# Design review: an antibody Fv against a CDGSH-type zinc finger protein from Actinomycetes

Target sequence: MTDDSAPEANSQTKPTTIKTVDNGPLQIKGAAQLVDHDGNSYDTGKTIFLCRCGESRNKPFCDGSHAKVGFVAGQRAAAAEQAQDA

Starting antibody, heavy chain (H:) and light chain (L:), each numbered sequentially: VH: QVQLQESGPGLVKPSETLSLTCTVSGGSLEYDEWSWIRQPPGKGLEWIGYIYLEAIINYNPSLKSRVTISVDTAKNQFSLNLNSVTAADTAVYYCARGGSIKVPSGRVFYIIDVWGQGTPVTVSS VL: DIVMTQSPLSLPVTPGEPASMSCRSSQSVVNRYGYNLLDWYLQKPGQSPQLLIYLASNRFSGVSDRFSGSGSGTNFTLKISRVEAEDVGVYYCMQNFDFPYTFGPGTKVDIK

Co-folded model of the target and the binder:
Amino acid sequence: MTDDSAPEANSQTKPTTIKTVDNGPLQIKGAAQLVDHDGNSYDTGKTIFLCRCGESRNKPFCDGSHAKVGFVAGQRAAAAEQAQDA
Amino acid sequence: QVQLQESGPGLVKPSETLSLTCTVSGGSLEYDEWSWIRQPPGKGLEWIGYIYLEAIINYNPSLKSRVTISVDTAKNQFSLNLNSVTAADTAVYYCARGGSIKVPSGRVFYIIDVWGQGTPVTVSS
Amino acid sequence: DIVMTQSPLSLPVTPGEPASMSCRSSQSVVNRYGYNLLDWYLQKPGQSPQLLIYLASNRFSGVSDRFSGSGSGTNFTLKISRVEAEDVGVYYCMQNFDFPYTFGPGTKVDIK
């Protein structure tokens, strides 16, 4: 009898995902610690929404300000590969 | 063609909680701004608040202590709870979508572009 | 809160003639990129509001070219070039420049 379900990392953590929401924040799901310049931790929920438009009045968190300035960010990962092929 | 439909009780007793649900069809809740707006009888419109990405919330400060907006993505619904109601909360309640609109410069704005049909709520003993 | 005012509050109109109404905000609603965060809605009798004009001057899809919006900063105007019976209702301006979003009191358009 061999049990080849061999112990992968005993602390198997789901990879943290960072999604670039079109025209909006970075959305972070999974284990993450957000710290300020001095290393102090922010209190966060299970999902973290970070400003990438630079306009939030509650930085680093998204507060919806991207909608008021018409922020645009719709890049797709495949577009970088297309540019390399040209 | 996104469509919105409010549902909930039309009569609520003072001091109780008003609970409404908006069912969204023909589109996903995930990336738009989802608002509640109310209109007292014979009066104008008052924005209550919105929810974006299930968690980014802005409330009208006049109601912030009593209001909760939440999302149920499994049911494609978002909801309004308003605690401790009084006769002043009597109104037609609308749910609405802030959909994205691209202008010629390429910028993308969120504009309230779809409204539910509204549901009247009376607060009375 | 940004206070929105509208004038006139009641606007009797004759079909076929032009109509004009104004909206004023208590502070500027133009963002730093020059966009006026001011939208216009029509609420026809017994109906929910519908979007007419967004960002002060852009007609929403499907809205008649009889409607036009103009203005900047704190003063905005909605014009109907030729009023039709279906234009009856209450016209609201709304700012979404700052929270809370606020509506004007409405201009009620009615046929004489």

Every structure and every verdict on binding below is computed, and none has been measured.

## H:Y50P

If the starting design, our first reference, is edited by H:Y50P, it is predicted to bind the target less strongly. H:Y50 sits in CDR-H2 and makes only light contact with the target's D63 and G64. Proline at this position keeps no steady contact with the target. H:R107 does gain packing against the target's V72, but that evidently doesn't compensate. A likely reason is the loss of a large aromatic side chain. The reference stays as it is.

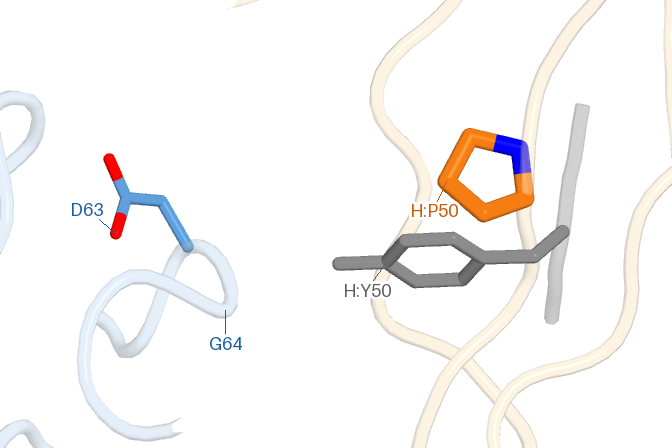
H:Y50P in close-up, with the old side chain gray, the new one orange, and the target's D63 and G64 blue. The close-ups each come from a single predicted structure, whose polar contacts are dashed; the description keeps to bonds found in a majority of the models.

## L:Y101F

Predicted binding by the L:Y101F candidate resembles that of the reference. In CDR-L3, L:Y101 packs against the target's K68. Phenylalanine differs only by lacking the hydroxyl, yet it shows no steady contact with the target. Since the prediction holds anyway, the tyrosine's packing probably contributes little here. The swap is not carried forward.

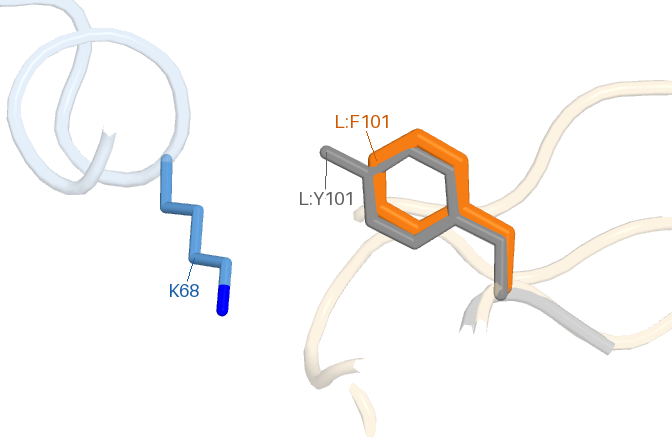
L:Y101F in close-up, with the target's K68.

## L:Y101H

By the model's reckoning, the L:Y101H candidate is a stronger binder than the reference. This is the same CDR-L3 position, but histidine replaces the packing on the target's K68 with an H-bond to it. The backbone of L:N96 also gains an H-bond to K68. Lysine carries a polar, charged end, so a polar partner plausibly suits it better than a purely aromatic one. L:Y101H is carried forward and joins the reference.

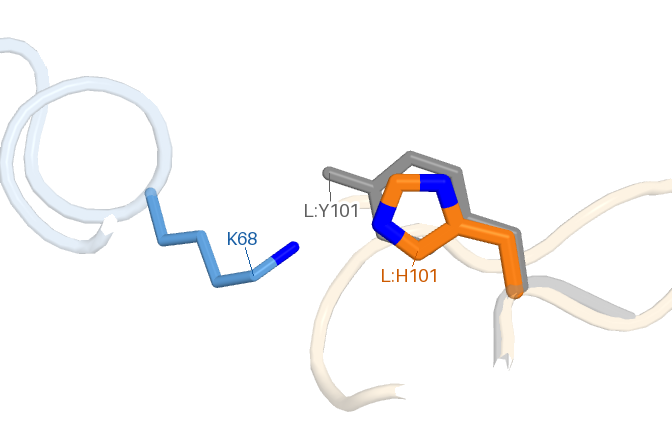
L:Y101H in close-up, with the target's K68.

## H:L53I

If the binder is given H:L53I, it will likely bind the target no differently. H:L53, in CDR-H2, packs on the target's V21, P25 and F49. Isoleucine keeps V21 and F49 but gives up P25, and the neighboring H:Y52 loses its H-bond to the target's H66. The two side chains are equally greasy and close in size, which may be why the prediction tolerates these losses. Leucine stays.

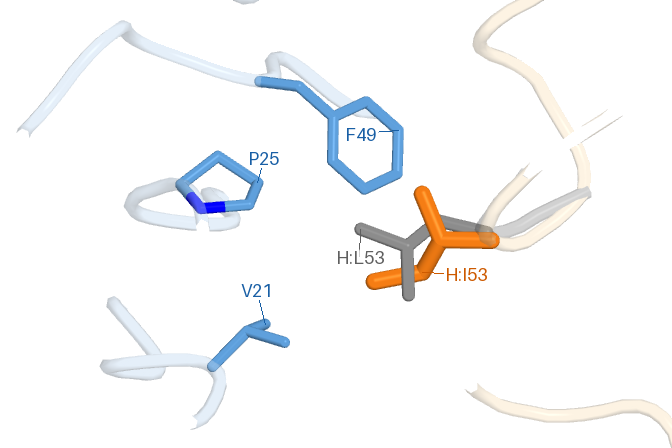
H:L53I in close-up, with the target's V21, P25 and F49.

## H:N58V

Against this target, the H:N58V candidate is predicted to be a worse binder than the reference. The side chain of H:N58, in CDR-H2, H-bonds to the backbone of the target's D63. Valine can't form that bond and is left with only a glancing contact with D63. Replacing a polar group with a greasy one beside an acidic residue is the probable cost. Asparagine stays.

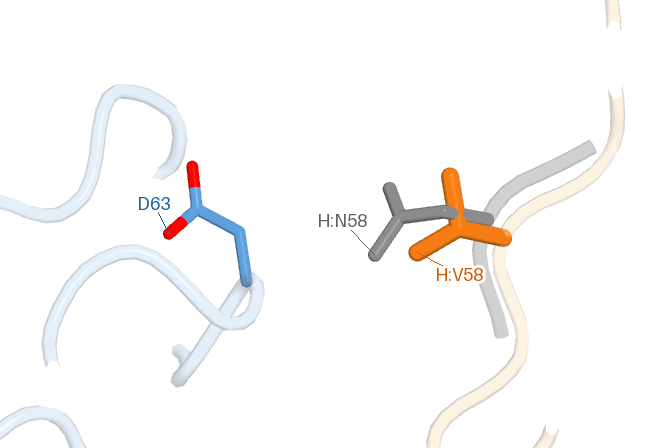
H:N58V in close-up, with the target's D63.

## H:I56F

The swap is H:I56F, and its predicted consequence is that binding improves. H:I56, in CDR-H2, packs on the target's F49, C62 and D63. Phenylalanine keeps all three and adds G64. Two H-bonds disappear elsewhere: H:Y52 to the target's H66, and H:N58 to the backbone of D63. The larger aromatic surface, set partly against another aromatic residue, seems to outweigh them. H:I56F is carried forward, so the reference now holds this swap and L:Y101H.

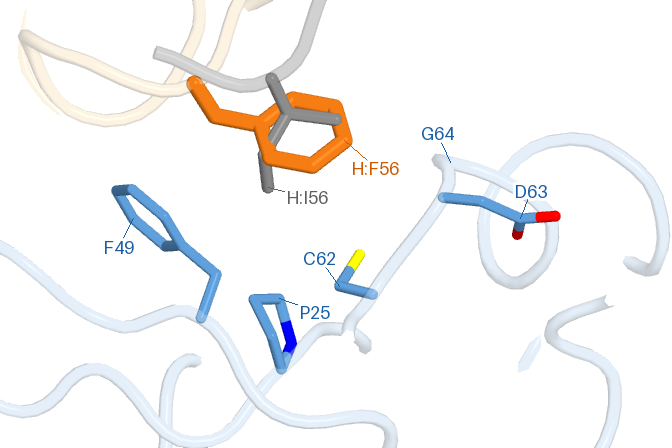
H:I56F in close-up, with the target's P25, F49, C62, D63 and G64.

## L:Y33F

If the binder is edited by L:Y33F, it is expected to bind the target just as strongly. L:Y33 lies in CDR-L1 and packs on the target's V69, and phenylalanine packs there too. The aromatic ring is common to both, so it is presumably what matters, with the hydroxyl adding little. Tyrosine stays in the reference.

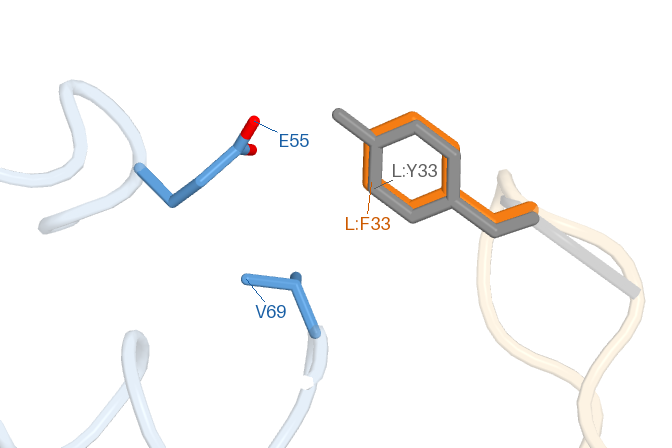
L:Y33F in close-up, with the target's E55 and V69.

## L:R32F

Predicted binding by the L:R32F candidate trails that of the reference. L:R32, in CDR-L1, forms a salt bridge with the target's E55. Phenylalanine has no charge to offer and makes no steady contact with the target. The simplest reading is that the acidic E55 loses its positive partner and gets nothing back. Arginine stays.

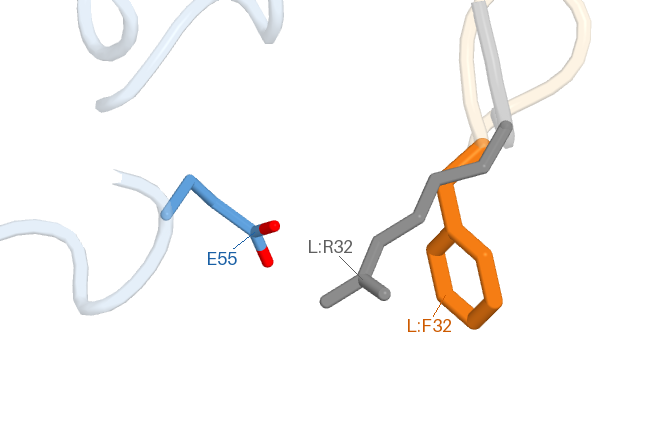
L:R32F in close-up, with the target's E55.

## H:E33D

By the model's reckoning, the H:E33D candidate is a far weaker binder than the reference. H:E33, in CDR-H1, only grazes the target's A67, and aspartate loses even that. Both residues are acidic, and aspartate is just one carbon shorter. So small a change in contact doesn't account for so large a predicted drop. The glutamate may matter for something other than touching the target, but the contacts can't show what. It stays.

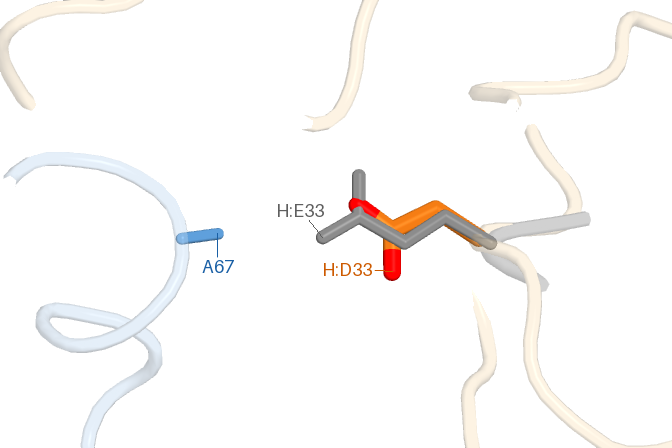
H:E33D in close-up, with the target's A67.

## L:F99Y

If the binder is given L:F99Y, it will likely bind the target no differently. L:F99, in CDR-L3, packs on the target's K68. Tyrosine does the same and adds packing on G64, while L:N96 gains an H-bond to K68. The contact list grows, yet the predicted binding doesn't follow, and nothing in the contacts says why. Both residues offer an aromatic ring, which may be all this position needs. Phenylalanine stays.

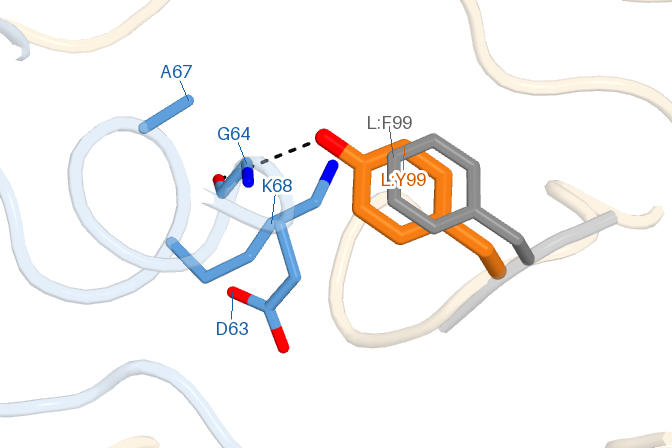
L:F99Y in close-up, with the target's D63, G64, A67 and K68.

## H:V108A

Against this target, the H:V108A candidate is predicted to be as good a binder as the reference. H:V108, in CDR-H3, packs on the target's N23 and shares a backbone-to-backbone H-bond with G70. Alanine, a smaller side chain, keeps only faint contact with N23, G70, F71 and V72, and that H-bond is gone. Apparently neither the valine's packing nor the H-bond is essential to the prediction. Valine stays.

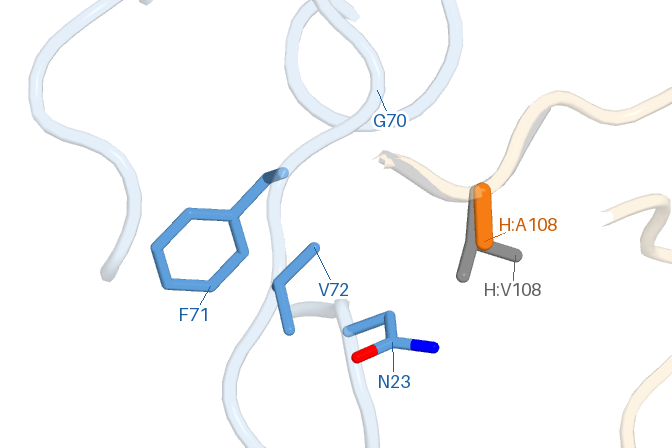
H:V108A in close-up, with the target's N23, G70, F71 and V72.

## L:Y33D

The swap is L:Y33D, and its predicted consequence is that binding worsens greatly. L:Y33 packs on the target's V69 from CDR-L1. With aspartate, the model can't place the binder on the target with any confidence, so there are no new contacts to compare. Phenylalanine was tolerated at this position, which points to the loss of the aromatic ring, the added negative charge, or both. Tyrosine stays.

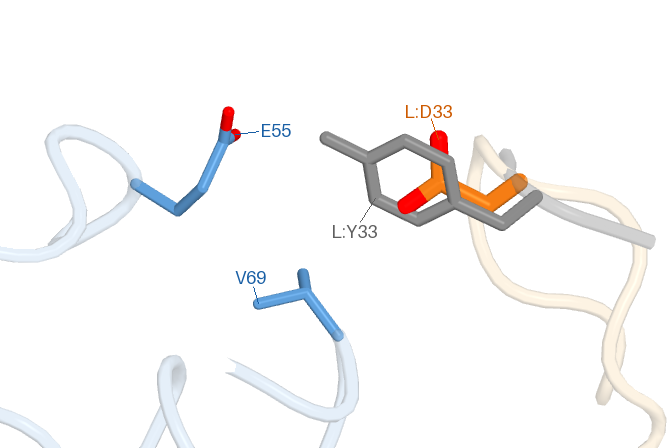
L:Y33D in close-up, with the target's E55 and V69.

## H:L53F

If the binder is edited by H:L53F, it is predicted to bind the target less strongly. H:L53 packs on the target's V21, P25 and F49, whereas phenylalanine only skims Q27 and F49. Two H-bonds appear, from H:Y31 to Q27 and from H:N58 to the backbone of D63. Against them, H:E30 loses its salt bridge with K19, and H:F56 no longer packs on F49. The bulkier ring probably fits poorly where leucine sits well. Leucine stays.

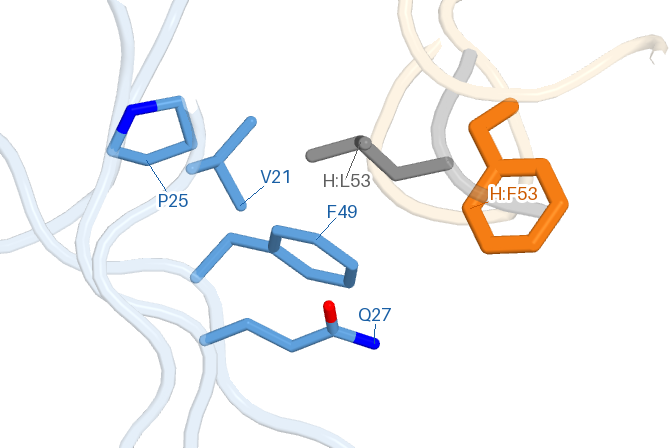
H:L53F in close-up, with the target's V21, P25, Q27 and F49.

## H:Y52F

Predicted binding by the H:Y52F candidate trails that of the reference. H:Y52, in CDR-H2, packs on the target's P25 and H66. Phenylalanine merely brushes V21, P25 and H66. Only a hydroxyl is removed, and in the current reference it has no H-bond to the target, so the weaker packing is the one visible cost. Why losing the hydroxyl should loosen that packing is unclear. Tyrosine stays.

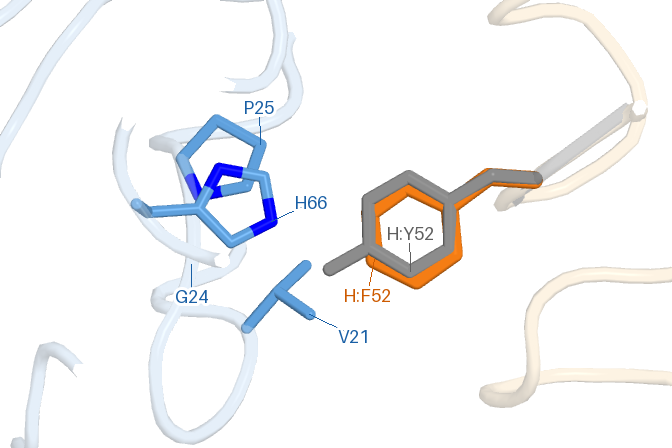
H:Y52F in close-up, with the target's V21, G24, P25 and H66.

## H:V108P

By the model's reckoning, the H:V108P candidate is a stronger binder than the reference. Back in CDR-H3, proline keeps the packing on the target's N23 and adds G70 and F71. The backbone H-bond between H:V108 and G70 is lost, but the side chain of H:R107 gains one to the backbone of G70. The broader nonpolar contact is a plausible source of the gain, though the new H-bond may share the credit. H:V108P is carried forward.

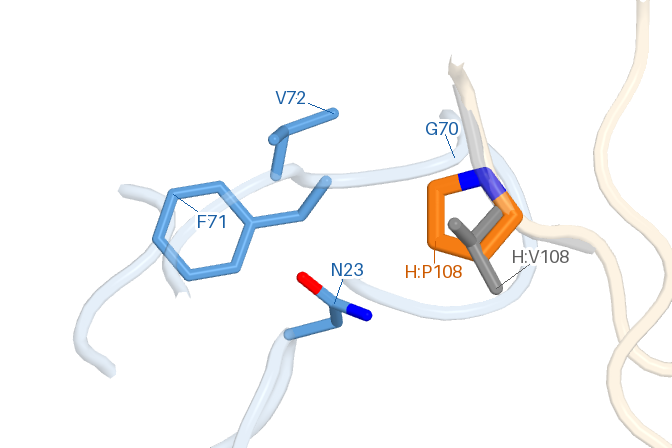
H:V108P in close-up, with the target's N23, G70, F71 and V72.

## The final design

The best design carries three swaps, L:Y101H, H:I56F and H:V108P, and is predicted to bind far better than the starting antibody: VH: QVQLQESGPGLVKPSETLSLTCTVSGGSLEYDEWSWIRQPPGKGLEWIGYIYLEAFINYNPSLKSRVTISVDTAKNQFSLNLNSVTAADTAVYYCARGGSIKVPSGRPFYIIDVWGQGTPVTVSS VL: DIVMTQSPLSLPVTPGEPASMSCRSSQSVVNRYGYNLLDWYLQKPGQSPQLLIYLASNRFSGVSDRFSGSGSGTNFTLKISRVEAEDVGVYYCMQNFDFPHTFGPGTKVDIK

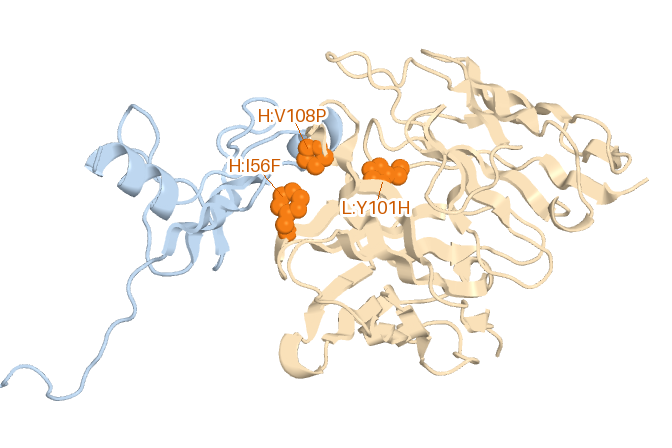
The whole final complex, with the target pale blue, the binder pale orange, and the side chains that differ from the start shown as orange spheres.

## What this target wants from a binder

The predictions favor a nonpolar CDR-H2 surface against the target's F49, with phenylalanine at H:56 and leucine at H:53. Isoleucine is tolerated at H:53, but phenylalanine is not, so bulk helps only in the right place. Keep tyrosine at H:52 and H:50, where phenylalanine and proline respectively do worse. Asparagine is preferred to valine at H:58, although its H-bond to D63 can't be indispensable, since H:I56F improves the prediction without it.

Around the target's K68 and V69, the light chain does best with histidine at L:101 and an aromatic residue at L:99 and L:33. Avoid aspartate at L:33. Keep arginine at L:32 to pair with the acidic E55.

In CDR-H3, proline at H:108 is favored over valine or alanine, beside H:R107. Finally, leave H:E33 alone: even its closest relative is predicted to do badly, for reasons the contacts don't reveal.